# Side-chain replacements in a minibinder against a YlxR domain-containing protein

Our target is a YlxR domain-containing protein from Actinomycetota.

Here is the target sequence: MNPIRSCIGCRKTGSPDGLMRMVLVDGKVIFDQAQTAPGRGAWVHRKCLKMAIDRQALKWAFRLTAMPDVTDLQKEVSNEMDAKDMKLK

And here is the minibinder we start from: GPPGPDEMTKDDLILVLKAMIKYVEKNIKNNPNFSGRVLRRIYAILRELKRLLREAKKTDRSNHRKFKRFFHRAMDLMFRLEEILEENQ

Every structure and outcome we discuss comes from computation, and none from experiment.

## His72→Leu

Scoring His72→Leu against the target places it above our first baseline, the starting design. In helix 3 of the binder, His72 makes a hydrogen bond to the target's Arg11 through its backbone. Leucine instead rests against the target's Ser6 and Arg11. Arginine has a long hydrocarbon stem beneath its charge, which probably suits a nonpolar neighbor.

Other contacts shift too: the binder's Phe79 reaches Arg11, and its Val16 trades the target's Arg63 for Trp60. We carry Leu72 forward.

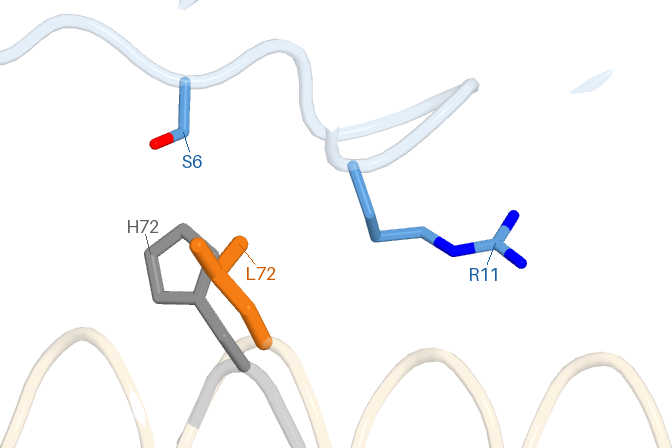
His72→Leu, with the old side chain in gray, the new one in orange, and the target's Ser6 and Arg11 in blue. Here and below, any dashes link polar atoms that lie close in one sampled model; the text follows the consensus of the predictions, so the two can differ.

## Tyr23→Phe

The model says Tyr23→Phe greatly weakens the interface. Tyr23, in the binder's helix 1, lies against the target's Trp60 and hydrogen-bonds to its Gln56. Phenylalanine keeps the ring but lacks the hydroxyl. Losing that bond may be part of the cost, but the mutant cannot be placed reliably on the target, so we have no new contacts to inspect. We keep tyrosine.

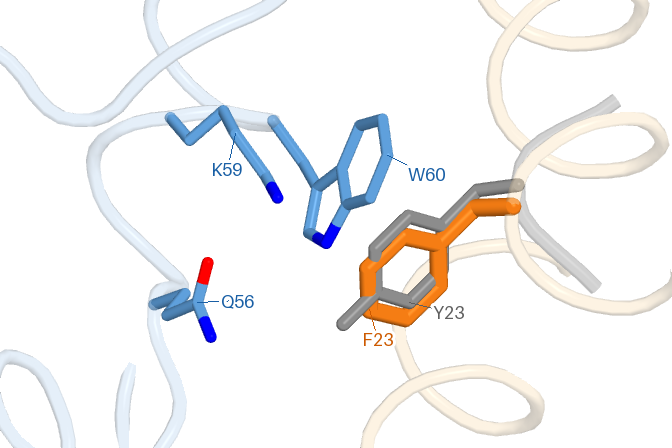
Tyr23→Phe beside the target's Gln56, Lys59 and Trp60.

## Asp76→Ser

With Asp76→Ser installed, we expect an inferior binder. Asp76, in helix 3, forms a salt bridge with the target's Arg11. Serine still offers that arginine a hydrogen bond, but it is neutral, and the missing charge attraction is a plausible cost on this baseline. Aspartate stays.

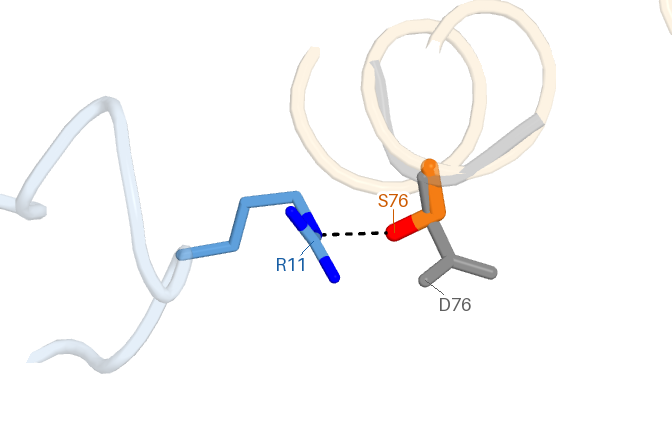
Asp76→Ser with the target's Arg11.

## Gly4→Asp

Modeling suggests that the binder gains affinity upon Gly4→Asp. Gly4 sits in the binder's N-terminal loop and has no lasting contact with the target. Aspartate supplies a carboxylate that forms a salt bridge with the target's Arg5, already a partner of the binder's Asp6. Between the two acids, Pro5 comes to touch the target's Gly39.

This basic patch seems to have room for more negative charge. Asp4 joins Leu72 in the baseline.

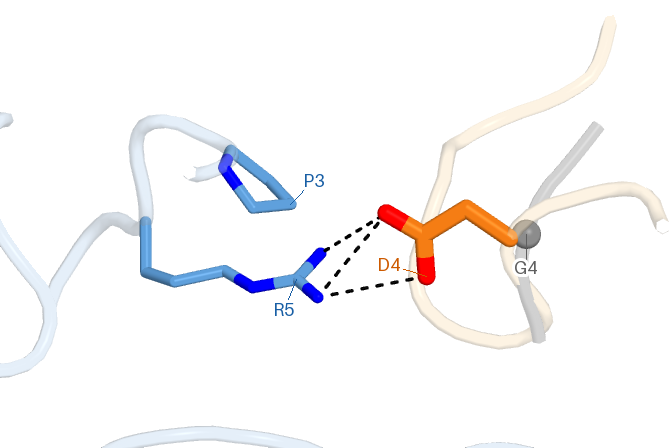
Gly4→Asp near the target's Pro3 and Arg5.

## Met78→Ser

When Met78→Ser is scored, it falls far below the baseline. Met78, in helix 3, is one of the binder's nonpolar side chains gathered around the target's Trp60. Serine is short and polar, and would probably leave a gap beside that large ring. That remains an inference, because the model finds no trustworthy arrangement for this complex. We keep methionine.

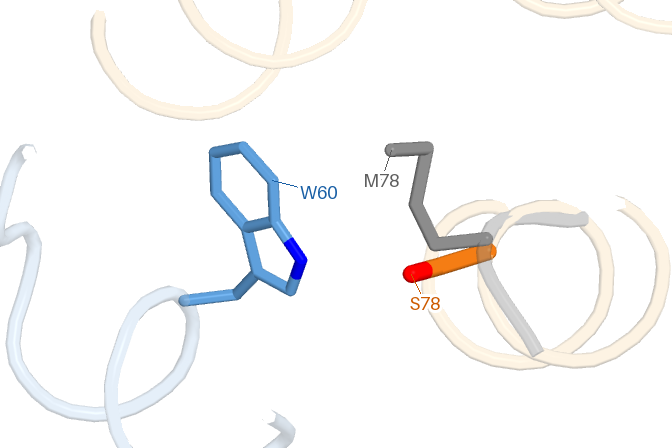
Met78→Ser with the target's Trp60, the mutant laid onto the earlier design's pose.

## Glu82→Phe

According to the model, Glu82→Phe weakens the interface severely. Glu82, further along helix 3, leans on the target's Arg55. Phenylalanine keeps that contact and also reaches the target's Ala57 and Trp60, which sounds attractive.

But consider the binder's N-terminal loop. Asp4 loses its salt bridge to the target's Arg5, and Asp6 loses its bridge to Arg21 and its hydrogen bond to the backbone of Gly41. The bulky ring may shift the whole binder, gaining local packing at the expense of polar contacts elsewhere. Glutamate stays.

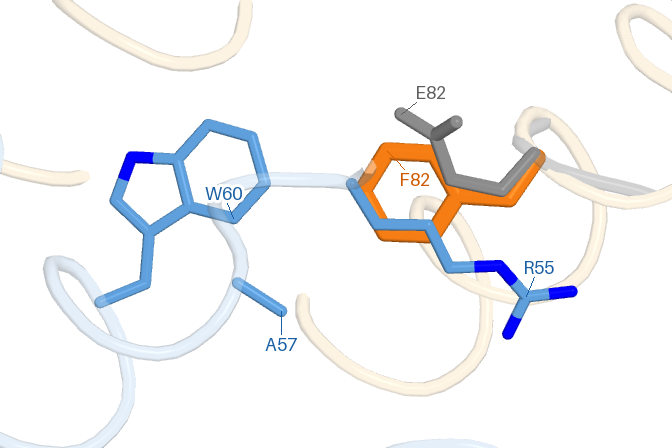
Glu82→Phe with the target's Arg55, Ala57 and Trp60, the old binder laid onto the new pose.

## Lys68→Asn

With Lys68→Asn in place, the design is predicted to be a superior binder. Lys68, in helix 3, donates a hydrogen bond to the backbone of the target's Ile4. Asparagine bonds to the target's Ser6 instead.

Why should that exchange help? A shorter side chain has less freedom to lose on binding, and shedding a positive charge may suit this arginine-rich surface. Either could contribute. The baseline now carries Asp4, Asn68 and Leu72.

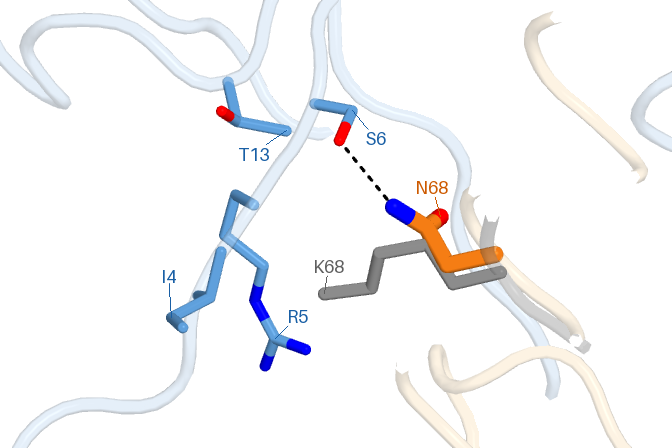
Lys68→Asn among the target's Ile4, Arg5, Ser6 and Thr13.

## Leu15→Phe

Modeling suggests that the binder roughly retains its affinity after Leu15→Phe. Both side chains reach from helix 1 to lie against the target's Arg63, so the ring finds no new partner. Elsewhere, the binder's Asn68 loses its hydrogen bond to the target's Ser6 without an evident net penalty, which cautions us against giving that bond too much credit. We stay with leucine.

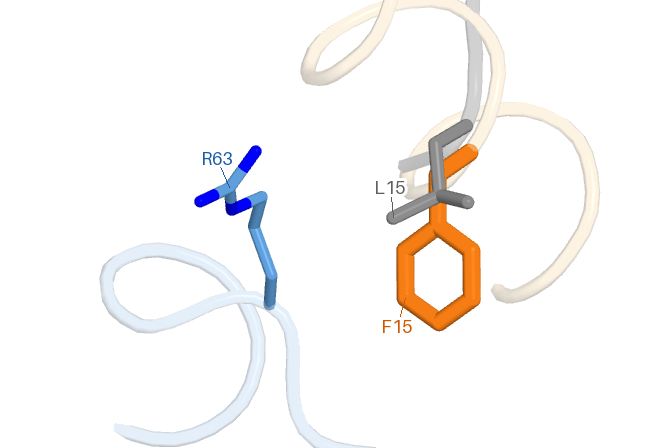
Leu15→Phe beside the target's Arg63.

## Asp76→Ser on the current baseline

Scored in this background, Asp76→Ser comes out about level with the baseline. As before, a salt bridge to the target's Arg11 becomes a hydrogen bond, yet the earlier penalty is gone. The binder has since acquired Asp4 and Asn68, making it more negative, so perhaps it can spare this charge. The local contacts do not explain the difference. With no gain on offer, Asp76 remains.

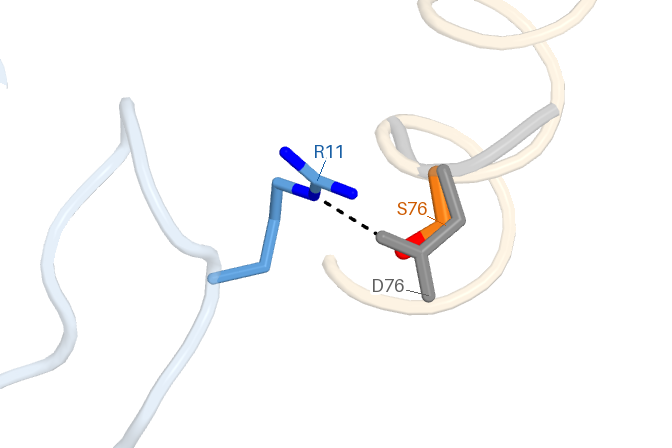
Asp76→Ser next to the target's Arg11.

## Tyr23→Phe on the current baseline

The model says Tyr23→Phe weakens the interface here too, though less drastically. On this baseline the binder's Tyr23 touches the target's Trp60 without bonding to Gln56, and phenylalanine preserves the Trp60 contact. So the Gln56 bond cannot be the whole story. Tyrosine is preferred in both backgrounds for a reason the contacts do not reveal, and we keep it.

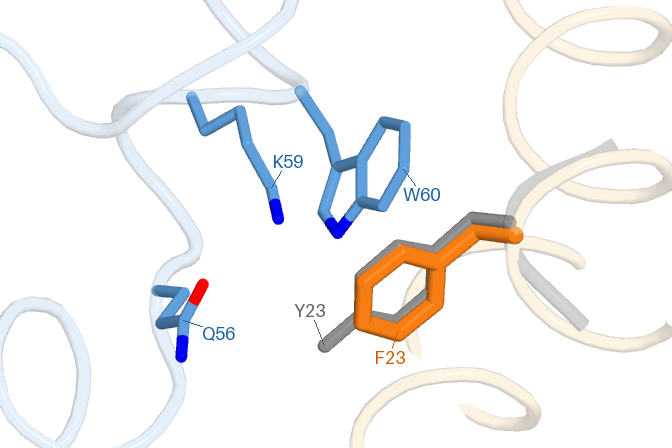
Tyr23→Phe with the target's Gln56, Lys59 and Trp60.

## Glu82→Leu

With Glu82→Leu installed, we expect a far inferior binder. Leucine still lies against the target's Arg55, but contacts change further back along helix 3. The binder's Leu72 and Met75 both come away from the target's Arg11, and Asn68 loses its bond to Ser6. New packing, of the binder's Val16 on the target's Arg63 and of Asp76 on Arg11, apparently does not compensate.

Both leucine and phenylalanine remove an acid next to Arg55, so charge may matter here even without a salt bridge. We retain Glu82.

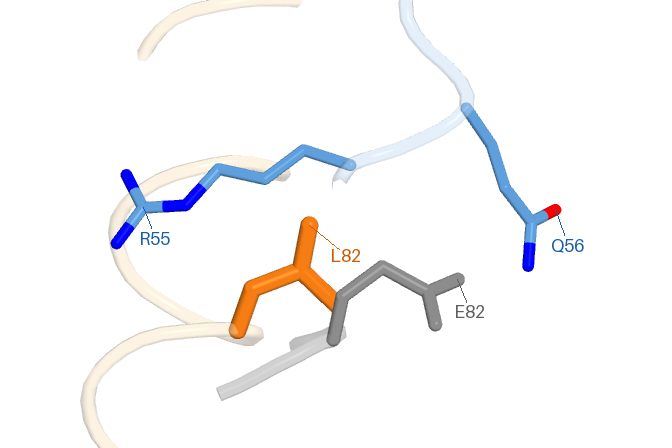
Glu82→Leu near the target's Arg55 and Gln56.

## Phe34→Leu

Modeling suggests that affinity is about unchanged upon Phe34→Leu. Position 34 lies in a binder loop, where neither side chain makes a consistent contact with the target. That fits a neutral result, and the baseline stays as it is.

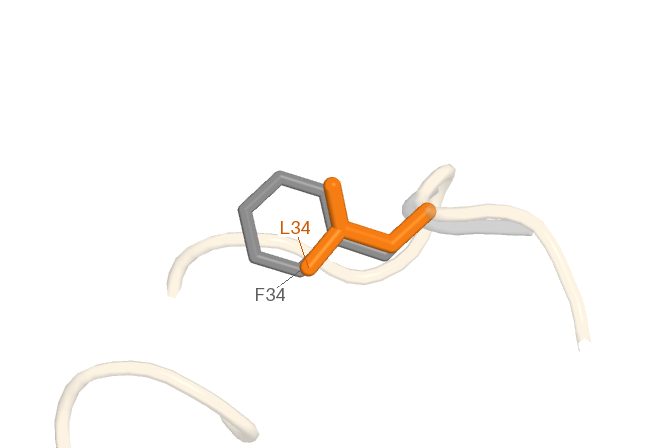
Phe34→Leu, with no target residue close enough to be drawn.

## Met75→Tyr

Scoring puts Met75→Tyr far below the baseline. From helix 3, Met75 nestles among the target's Arg11, Ala57 and Trp60. Tyrosine keeps those partners, adds the target's Ile8 and Ala61, and hydrogen-bonds to the Ile8 backbone.

Meanwhile, the binder's Asp6 loses its salt bridge to the target's Arg21, its packing against Gly41 and its hydrogen bond to Trp43. A flexible methionine probably fits where a rigid ring forces the partners to readjust. We keep Met75.

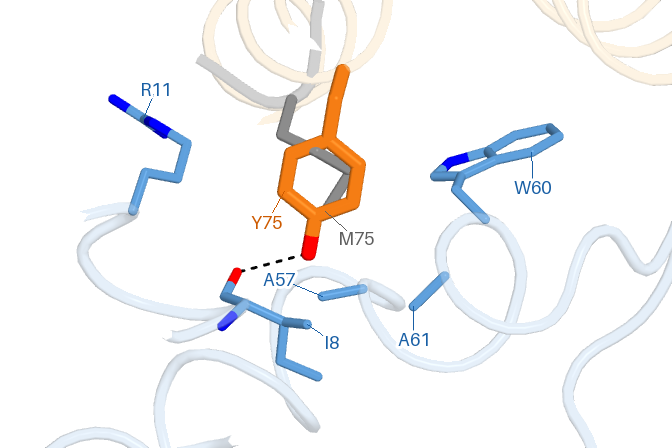
Met75→Tyr among the target's Ile8, Arg11, Ala57, Trp60 and Ala61.

## Glu82→Phe on the current baseline

The model again says Glu82→Phe greatly weakens the interface. The ring spreads from the target's Arg55 onto Ala57 and Trp60, and other binder residues pick up contacts with the target's Arg63 and Thr65. Yet the binder's Asp4 and Asp6 once more lose their respective salt bridges to Arg5 and Arg21. Seeing the same trade in two backgrounds supports the idea that the loop's contacts are worth more than the added packing. Glutamate stays.

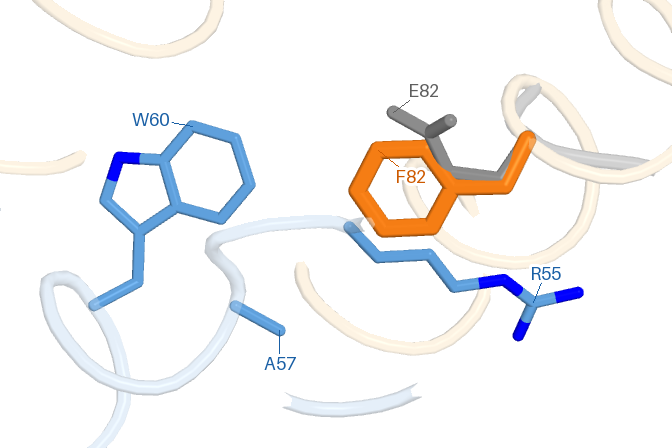
Glu82→Phe beside the target's Arg55, Ala57 and Trp60, with the old binder laid onto the new pose.

## Pro5→Leu

With Pro5→Leu in place, the prediction is a much poorer binder. Pro5, in the N-terminal loop, only grazes the target's Gly39 and Arg40, and leucine just brushes Arg40. The binder's Pro3 even gains a backbone hydrogen bond to the target's Arg5.

These contacts do not account for so large a drop. Proline restricts the backbone, so it may hold its neighbors Asp4 and Asp6 in a useful shape. We keep it.

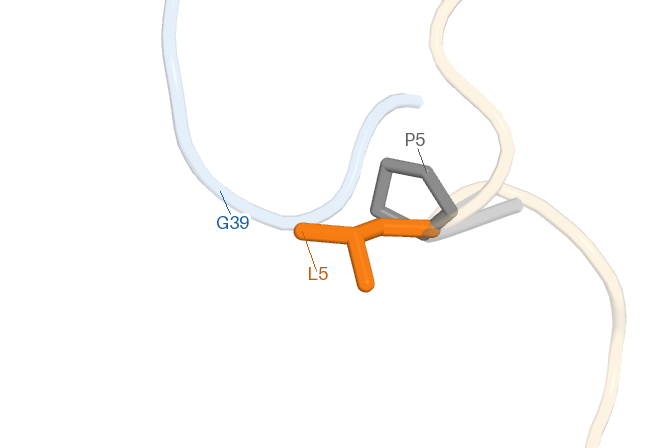
Pro5→Leu near the target's Gly39.

## Asp6→Val

Modeling suggests that the binder loses a great deal of affinity upon Asp6→Val. From the same loop, Asp6 forms salt bridges with the target's Arg5 and Arg21, and hydrogen bonds with its Trp43 and the backbone of Gly41. Valine's nonpolar side chain can make none of these and simply rests on the target's Arg40.

Contacts rearrange elsewhere, including a new salt bridge from the binder's Glu83 to the target's Arg55, but nothing appears to replace that polar network. Asp6 stays.

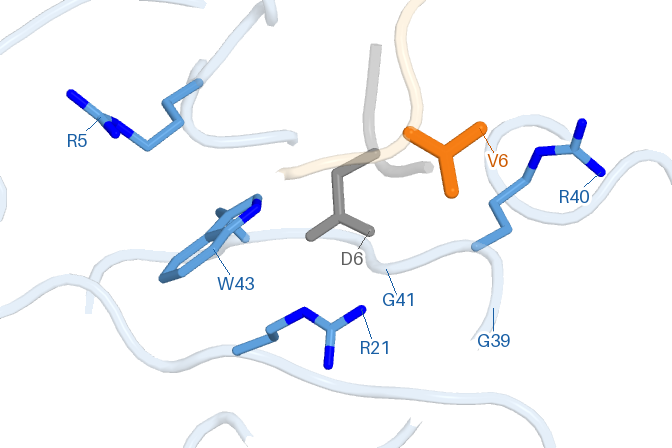
Asp6→Val with the target's Arg5, Arg21, Gly39, Arg40, Gly41 and Trp43.

## Gly4→Asp/Lys68→Asn/His72→Leu

Our best design overall carries Gly4→Asp/Lys68→Asn/His72→Leu. It is predicted to be far better than the starting design, and its interface is modeled with confidence.

Here is its sequence: GPPDPDEMTKDDLILVLKAMIKYVEKNIKNNPNFSGRVLRRIYAILRELKRLLREAKKTDRSNHRKFNRFFLRAMDLMFRLEEILEENQ

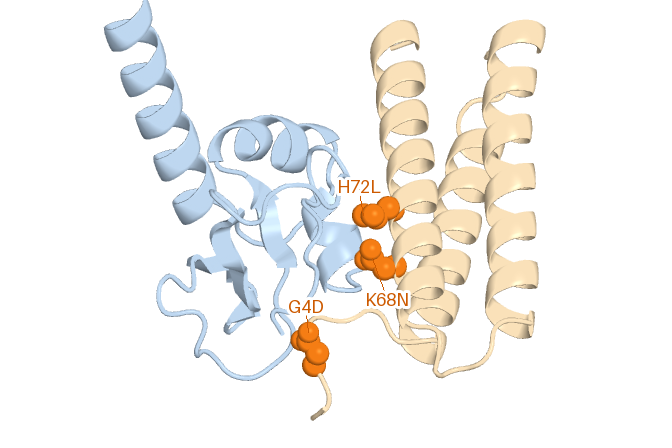
The whole final complex, with the target in pale blue, the binder in pale orange, and the side chains of Gly4→Asp/Lys68→Asn/His72→Leu as orange spheres.

So what does this target want? First, the predictions favor an acidic N-terminal loop on the binder: Asp4 and Asp6 facing the target's Arg5, Asp6 also engaging Arg21, Gly41 and Trp43, and proline between the two acids.

Second, they favor a largely nonpolar cradle for the target's Trp60, built from the binder's Val16, Met20, Tyr23, Phe71, Met75 and Met78, with Phe79 covering the neighboring surface. Of these, only Tyr23, Met75 and Met78 are tested, and each is preferred to its replacement.

Third, along helix 3, they favor a short, neutral polar residue at 68, leucine at 72 against the target's Ser6 and Arg11, and glutamate at 82 beside its Arg55. Binder positions 15 and 34 tolerate an exchange of leucine and phenylalanine, while the need for an acid at 76 depends on the background.

Finally, the predictions argue against serine at binder position 78, phenylalanine at 23, leucine at 5, and nonpolar side chains in place of the acids at 6 and 82. They also disfavor aromatic rings at 75 and 82, where richer local packing comes with broken salt bridges in the binder's acidic loop.